The target is a bacterial beta/gamma crystallin. Its binding site spans strands and loops, where aromatic side chains and valines lie among several glutamates.

Target sequence: MKKYAVMILCQLCMLMYSATAMAATAINADGYYKGIKLCGKVKVVEHFADIKVKVVESFPDLRVKVVNAFPDAIGKWQFVEHGEDFTVQFVESFPDIKIKYVESFPGVE

The starting binder is an antibody Fv: VH: EVTLKESGPALVKPTQTLTLTCTFSGFSFSTSGVAVGWIRQPPGKALEWLANIWSSDKKNYNPSLKNRLTISKDTSKNQVVLTMTNMDPVDTATYYCARENHISTSVWGQGTMVTVSS VL: DIQMTQSPSSLSASVGDRVTITCLASEDVIGLLAWYQQKPGKAPKLLIYAASTLESGVPSRFSGSGSGTDYTLTISSLQPEDFATYYCQQMLKTPYTFGGGTKVEIK

A model of the two together, with the target as the first chain:
């Protein structure tokens, strides 16, 4: 009885820790970061962006496909100078999200 | 008002080591996910990418020139340094430093001409 | 390394002409392609990034298109100040290779 309770509690802690770590990256299953839908027209800025982004080779939070029109699904980003839906700032440390550029299957990992 | 400026010798003898310094202003490695890269252009020829260094100190080199290139930064001085060993007359080119991000080479220095000759 | 093959290597055109320059990548660069203009004795200037996005201050007669391995720079109505050499660059992975350039000359 105590051994099962301890094992179950440890597994629940590990599951909660994993869920907390995923929530710390903060992209939910619907593809939102803090209320920002992660598709659309994206402007790159140097400071005070809506989202700080690190580009990675593996283990991204979001797979991004660069598109020239119709950025209408999570992970489809059209880079623009004006009329953006949100702003991003590339960073190397303390990113809000990690992205990887892909040809196919943009979206949340 | 981002600017970059290359400095270094205009003339280098074969086998010598070239050292080029890029001094930049209008952006900071400490707050931006940018790199400073080096590109060269022999007279009348195409652009050739050489190396870059990110604010994280991650370094990438053109493999065709591996073992000849070393890149480093001094964040407090807003400087990036490129060293190229064993210079040859075919390395005669204009050398540019430039700000890179993950989608473009956005701002270029004016370039510095380096001639490799006896 | 990703090789970038640019064509034509040179062209002659008149003011008002539509000019098209192509850039072929040896592998899919997934829209991470930039275009530059270089005038004699000057540094390159960024025109287009992300295949189709105009840099701020670039005239709207410049446009970029393409996907996968095939990319195009178009000048819809050539102006006297557009006589220059144009380069593409892939930004997917290092070395961030350039095309061989296209020299646009006045007829």
């Amino acid at each position: 009885m105590k051994k099962y309770a301890v094992m179950i509690l440890c597994q629940l802690c590990m599951l909660m820790y994993s869920a907390t770590a995923m929530a710390a990256t903060a992209i939910n299953a619907d593809g939102y970061y803090k209320g920002i839908k992660l598709c659309g027209k994206v402007k790159v800025v140097e400071h005070f962006a809506d989202i700080k982004v690190k580009v990675v080779e593996s283990f991204p939070d979001l797979r991004v496909k660069v598109v020239n029109a119709f950025p209408d699904a999570i992970g489809k980003w059209q880079f623009v100078e004006h009329g953006e839906d949100f702003t991003v700032q590339f960073v190397e440390s303390f990113p809000d999200i990690k992205i990887k550029y892909v040809e196919s299957f943009p979206g949340v990992e | 008002e981002v600017t970059l400026k290359e400095s270094g010798p205009a003339l280098v003898k074969p086998t010598q080591t070239l050292t080029l310094t890029c001094t930049f202003s209008g952006f900071s490695f400490s707050t931006s996910g940018v790199a400073v890269g080096w590109i060269r252009q022999p007279p009348g020829k195409a652009l050739e990418w050489l190396a870059n260094i990110w604010s994280s100190d991650k370094k990438n080199y053109n493999p065709s020139l591996k073992n000849r290139l070393t890149i480093s930064k001094d964040t407090s001085k807003n400087q990036v340094v490129l060293t190229m060993t064993n210079m040859d007359p075919v390395d005669t080119a204009t050398y540019y430093c430039a700000r890179e991000n993950h989608i473009s080479t956005s701002v270029w220095g004016q370039g510095t001409m380096v001639t490799v000759s006896s | 390394d990703i090789q970038m093959t640019q064509s034509p290597s040179s062209l002659s055109a008149s003011v008002g002409d539509r000019v098209t320059i192509t850039c072929l990548a040896s592998e899919d660069v997934i829209g991470l392609l930039a275009w530059y203009q270089q005038k004699p004795g000057k540094a390159p200037k960024l025109l287009i990034y992300a295949a189709s996005t105009l840099e701020s201050g670039v005239p709207s007669r410049f446009s970029g298109s393409g996907s996968g391995t095939d990319y195009t720079l178009t000048i819809s109505s050539l102006q006297p100040e557009d006589f220059a050499t144009y380069y593409c660059q892939q930004m997917l992975k290092t070395p961030y290779t350039f095309g061989g350039g296209t020299k646009v000359e006045i007829k």

Nothing here is measured: structures and binding outcomes alike are computed by a model. H: and L: mark the binder's heavy and light chains, each numbered sequentially, and residues without a prefix are the target's. Each design is built on and compared with the baseline, the best design so far.

Is L:Tyr49Trp a help, a hindrance, or neither for binding?

Prediction: Neither, really, so the baseline stays. This framework tyrosine rests against Glu81 and hydrogen-bonds to it. Tryptophan does both and also reaches Val44 and Phe79, while H:His102 gains a hydrogen bond to Glu92. The extra contacts bring no evident benefit.

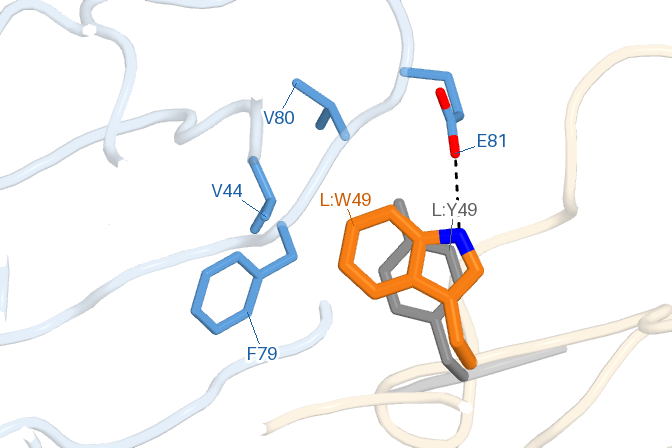
L:Tyr49Trp beside Val44, Phe79 and Glu81, with the old side chain gray, the new one orange and target residues blue. These views use one predicted model apiece and draw its polar contacts as dashes; the text goes by what most predictions agree on, which may be fewer bonds.

What happens to binding when the binder carries L:Ile30Asp?

Prediction: It probably improves, and this becomes the baseline. In CDR-L1, aspartate keeps isoleucine's contacts with Tyr101, Val102 and Glu103. Its backbone and that of L:Gly68 now hydrogen-bond to Glu103, which may outweigh bringing two negative charges together. The heavy chain gains contacts with His47 and Val91, though H:Ile103 leaves Phe79.

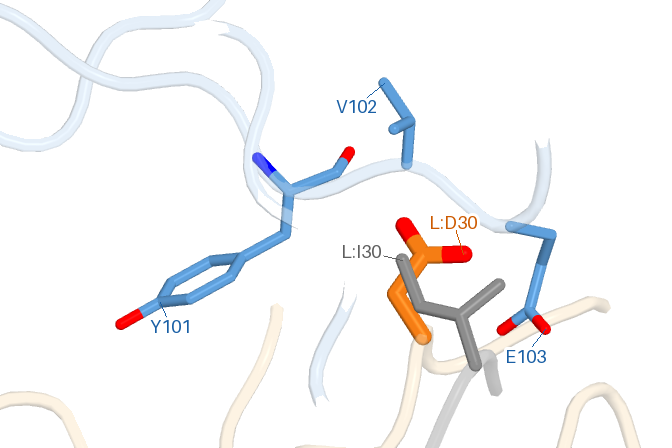
L:Ile30Asp beside Tyr101, Val102 and Glu103.

Does L:Thr53Val push affinity up or down?

Prediction: Down, sharply. This CDR-L2 threonine lies against Phe79 and Val80 and hydrogen-bonds to the Phe79 backbone. Valine keeps the packing but has a methyl in place of the hydroxyl, so the lost bond is the likely cause.

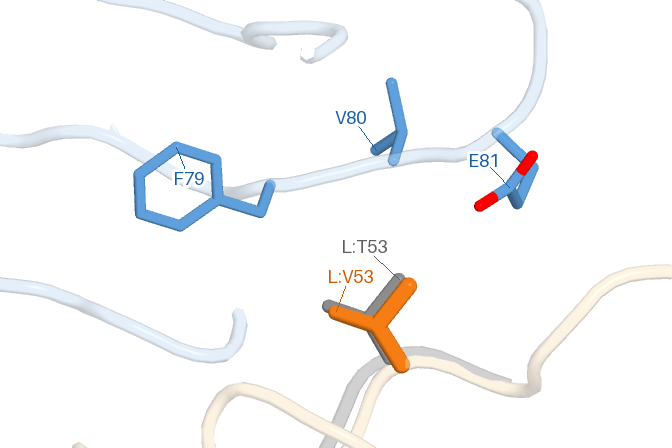
L:Thr53Val beside Phe79, Val80 and Glu81.

Does H:Gly33Asp/L:Asp30Arg do anything to binding at all?

Prediction: Yes, it weakens it greatly. In the baseline, H:Gly33 of CDR-H1 bonds backbone to backbone with Phe90, and L:Asp30 lies along Tyr101 to Glu103. The model cannot place the new binder reliably, so contacts offer no explanation and neither swap can be blamed alone.

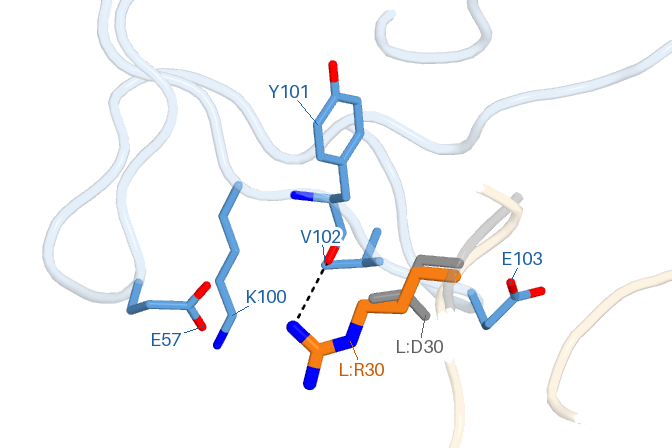
L:Asp30Arg with Glu57, Tyr101 and Glu103.

What is the verdict on L:Asp30Ile/L:Ser52Asn: help, hindrance, or neither?

Prediction: A large hindrance. In CDR-L2, L:Ser52 only grazes Asn68, whereas asparagine settles against it and bonds to its backbone. Restoring isoleucine, however, removes the backbone hydrogen bonds to Glu103. That plausibly accounts for part of the drop, though the asparagine's share is unknown.

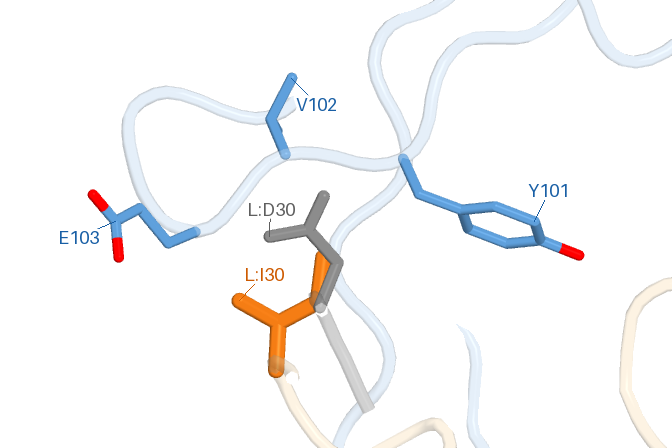
L:Asp30Ile beside Tyr101, Val102 and Glu103.

How does binding respond to L:Glu55Gln?

Prediction: It probably improves, and the swap joins the baseline. This CDR-L2 glutamate sits close to the similarly charged Glu81. Glutamine is about the same size, is neutral and hardly meets Glu81, so the gain likely comes from relieving repulsion.

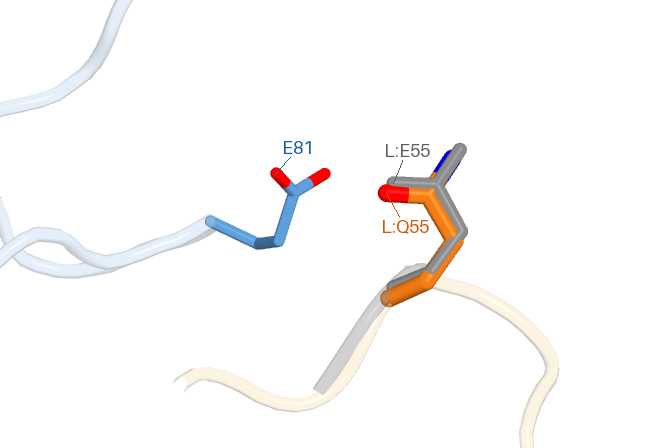
L:Glu55Gln near Glu81.

Which way does H:Ser56Asn/L:Tyr49Asn move affinity?

Prediction: Far down. In CDR-H2, H:Asn56 keeps serine's contact with Glu92 and adds a bond to its backbone. The short L:Asn49, though, scarcely reaches Glu81, giving up tyrosine's packing and hydrogen bond. That loss seems the likelier cause, but the swaps are not tested separately.

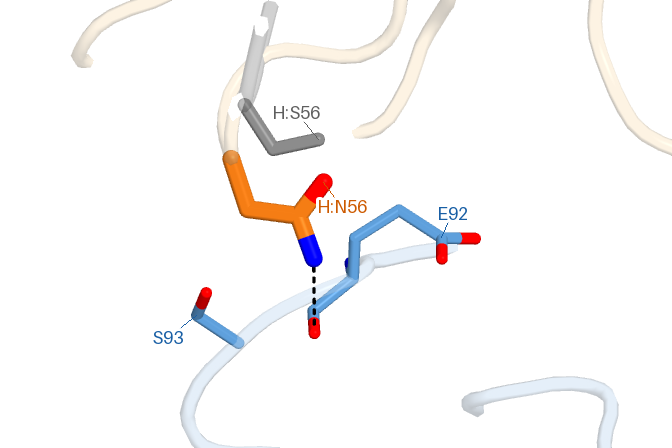
H:Ser56Asn beside Glu92 and Ser93.

Does H:Val36Leu/L:Asp30Ser have any effect on binding?

Prediction: Yes, it strengthens it, and both swaps enter the baseline. Serine keeps only the Tyr101 contact, shedding both the backbone bond to Glu103 and the charge conflict with it. Neither valine nor leucine at H:36, in CDR-H1, touches the target steadily. Nearby, H:Thr31 trades its His47 contact for a backbone bond to Gln89. Reduced repulsion, a subtly reshaped heavy-chain loop, or both could be responsible.

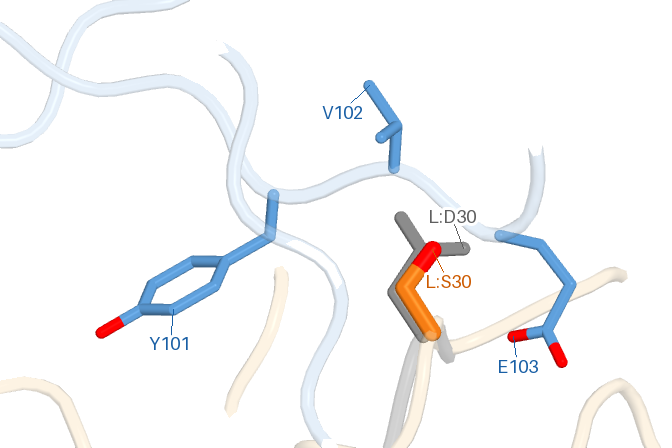
L:Asp30Ser beside Tyr101, Val102 and Glu103.

Would L:Met91Lys help binding, hinder it, or neither?

Prediction: Neither, and the baseline stands. This CDR-L3 position makes no lasting target contact with either side chain, which may be why it tolerates a charge. H:Asn101 gains contact with Phe90 to no apparent effect.

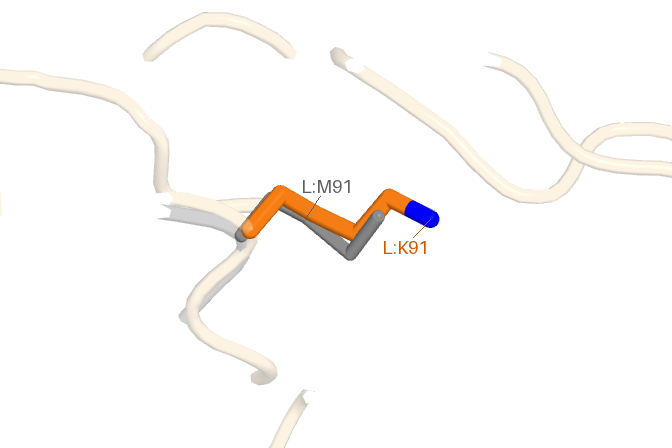
L:Met91Lys, with no target residue near enough to draw.

What becomes of binding with H:Gly33Ala?

Prediction: It probably stays level, so glycine remains. In this baseline, glycine only brushes Phe90 and Val91. Alanine meets Glu46 and Gln89 and bonds backbone to backbone with Glu46, but H:Thr31 loses its bond to Gln89. The gains and the loss may cancel.

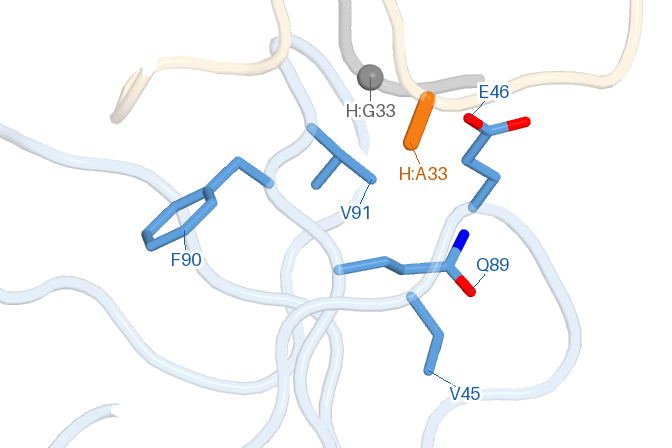
H:Gly33Ala among Glu46, Gln89, Phe90 and Val91.

On the present baseline, does L:Thr53Val send affinity up or down?

Prediction: Steeply down again. Valine still sits against Phe79 and Val80 but cannot bond to the Phe79 backbone. The same result on two baselines strengthens the inference that the hydroxyl matters.

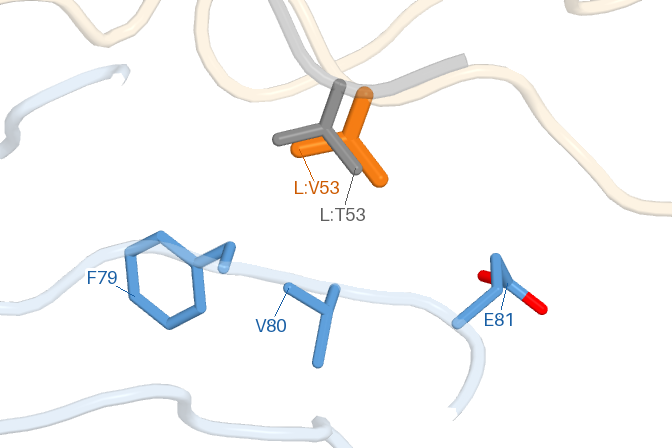
L:Thr53Val with Phe79, Val80 and Glu81.

Does H:Thr31Gln/H:His102Val change binding at all?

Prediction: Yes, it weakens it severely. Glutamine preserves the bond to Gln89, which uses the binder's backbone. In CDR-H3, H:His102 contacts Val55 and Phe90 and hydrogen-bonds to Glu92, while valine retains only Phe90. The contacts point toward the loss of histidine, though the pairing leaves that unproven.

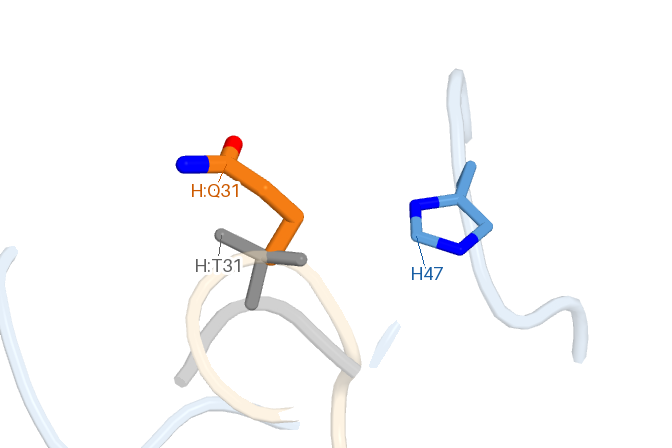
H:Thr31Gln near His47.

Is H:Arg99Tyr/L:Leu92Gly a help, a hindrance, or neither?

Prediction: A hindrance. In CDR-H3, arginine's salt bridge with Glu46 becomes a hydrogen bond from uncharged tyrosine. In CDR-L3, glycine removes the side chain that leans on Tyr101. Bonds to Gln89, Glu92 and Glu81 also disappear, although H:Gly33 regains its bond to Phe90. Either swap could carry the cost.

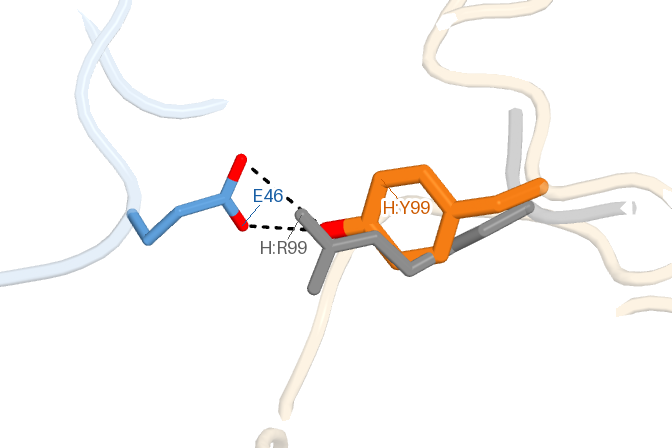
H:Arg99Tyr beside Glu46.

What happens to binding with H:Trp54Asn?

Prediction: It probably deteriorates. The CDR-H2 tryptophan lies against Glu92, whereas asparagine contacts and hydrogen-bonds to Glu46. The bonds from H:His102 to Glu92 and from H:Thr31 to Gln89 vanish, suggesting that the broad ring helps seat the neighbouring loops.

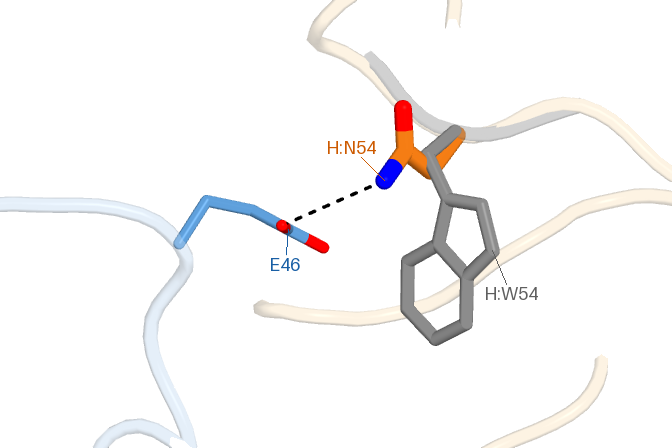
H:Trp54Asn near Glu46, with the old binder laid onto the new pose.

Does H:Asn101Pro/L:Ser56Gly push affinity up or down?

Prediction: Down, by a lot. Glycine removes a CDR-L2 hydrogen bond to Glu81. Proline, like asparagine, only skims Val44 and Phe90, but its rigid backbone may distort CDR-H3, where H:His102 loses its bond to Glu92. The two effects cannot be separated here.

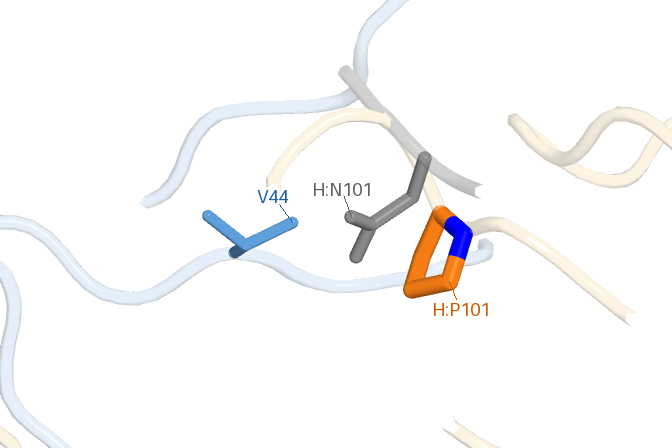
H:Asn101Pro near Val44.

Does L:Asp28His do anything to binding?

Prediction: Not really, and the swap is not kept. In CDR-L1, histidine replaces a negative charge near Glu103 with packing and a hydrogen bond, and L:Ser30 bonds to Glu103 too. These contacts look favorable and do not explain the neutral result.

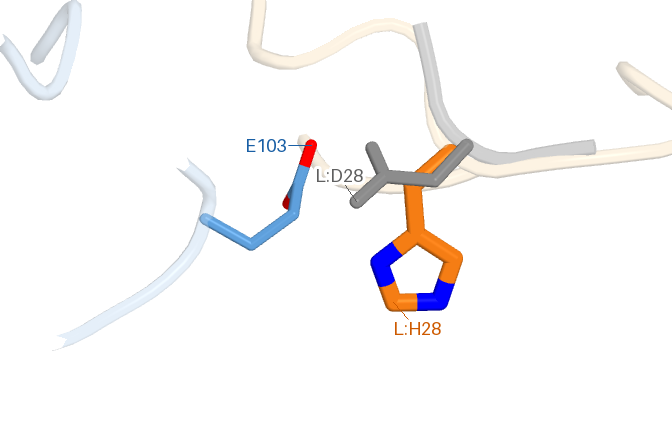
L:Asp28His beside Glu103.

What is the verdict on H:Asn101Phe for binding?

Prediction: A hindrance. Asparagine lightly touches Val44 and Phe90, and phenylalanine merely grazes Val44. The bonds from H:His102 to Glu92 and from L:Ser56 to Glu81 are lost, so the bulky ring may disturb the fit without adding useful packing.

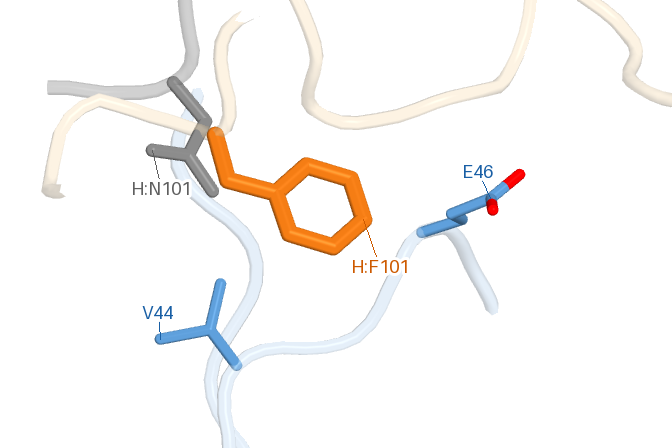
H:Asn101Phe near Val44 and Glu46.

The best design overall carries H:Val36Leu/L:Ile30Ser/L:Glu55Gln. It is predicted to bind far better than the start, and its interface is modelled with confidence.

Its sequence: VH: EVTLKESGPALVKPTQTLTLTCTFSGFSFSTSGVALGWIRQPPGKALEWLANIWSSDKKNYNPSLKNRLTISKDTSKNQVVLTMTNMDPVDTATYYCARENHISTSVWGQGTMVTVSS VL: DIQMTQSPSSLSASVGDRVTITCLASEDVSGLLAWYQQKPGKAPKLLIYAASTLQSGVPSRFSGSGSGTDYTLTISSLQPEDFATYYCQQMLKTPYTFGGGTKVEIK

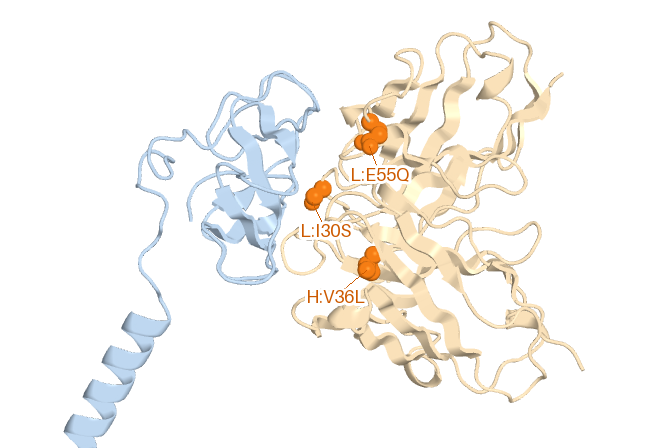
The final complex, with the target pale blue, the binder pale orange and side chains that differ from the start as orange spheres.

What does this target want from a binder?

The predictions favor packing against its aromatic residues, combined with polar partners for its glutamates. On the heavy chain, that means positive H:Arg99 at Glu46, the broad ring of H:Trp54 at Glu92, and H:His102 both touching Val55 and Phe90 and bonding to Glu92. Hydrophobic H:Ile103, never swapped, covers Val44, Phe79 and Phe90.

On the light chain, they favor threonine's hydroxyl at L:53 for the Phe79 backbone, and a hydrogen-bonding aromatic at L:49 alongside L:Ser56 for Glu81. Neutral glutamine suits L:55, and a short polar side chain suits L:30. L:Leu32 and L:Leu92 rest on Tyr101, and L:Ala50 on Phe79.

The predictions argue against glutamate at L:55, valine at L:53, asparagine at H:54, and phenylalanine or possibly proline at H:101. Extra contacts alone are a poor guide, since several designs add them with no gain in predicted binding.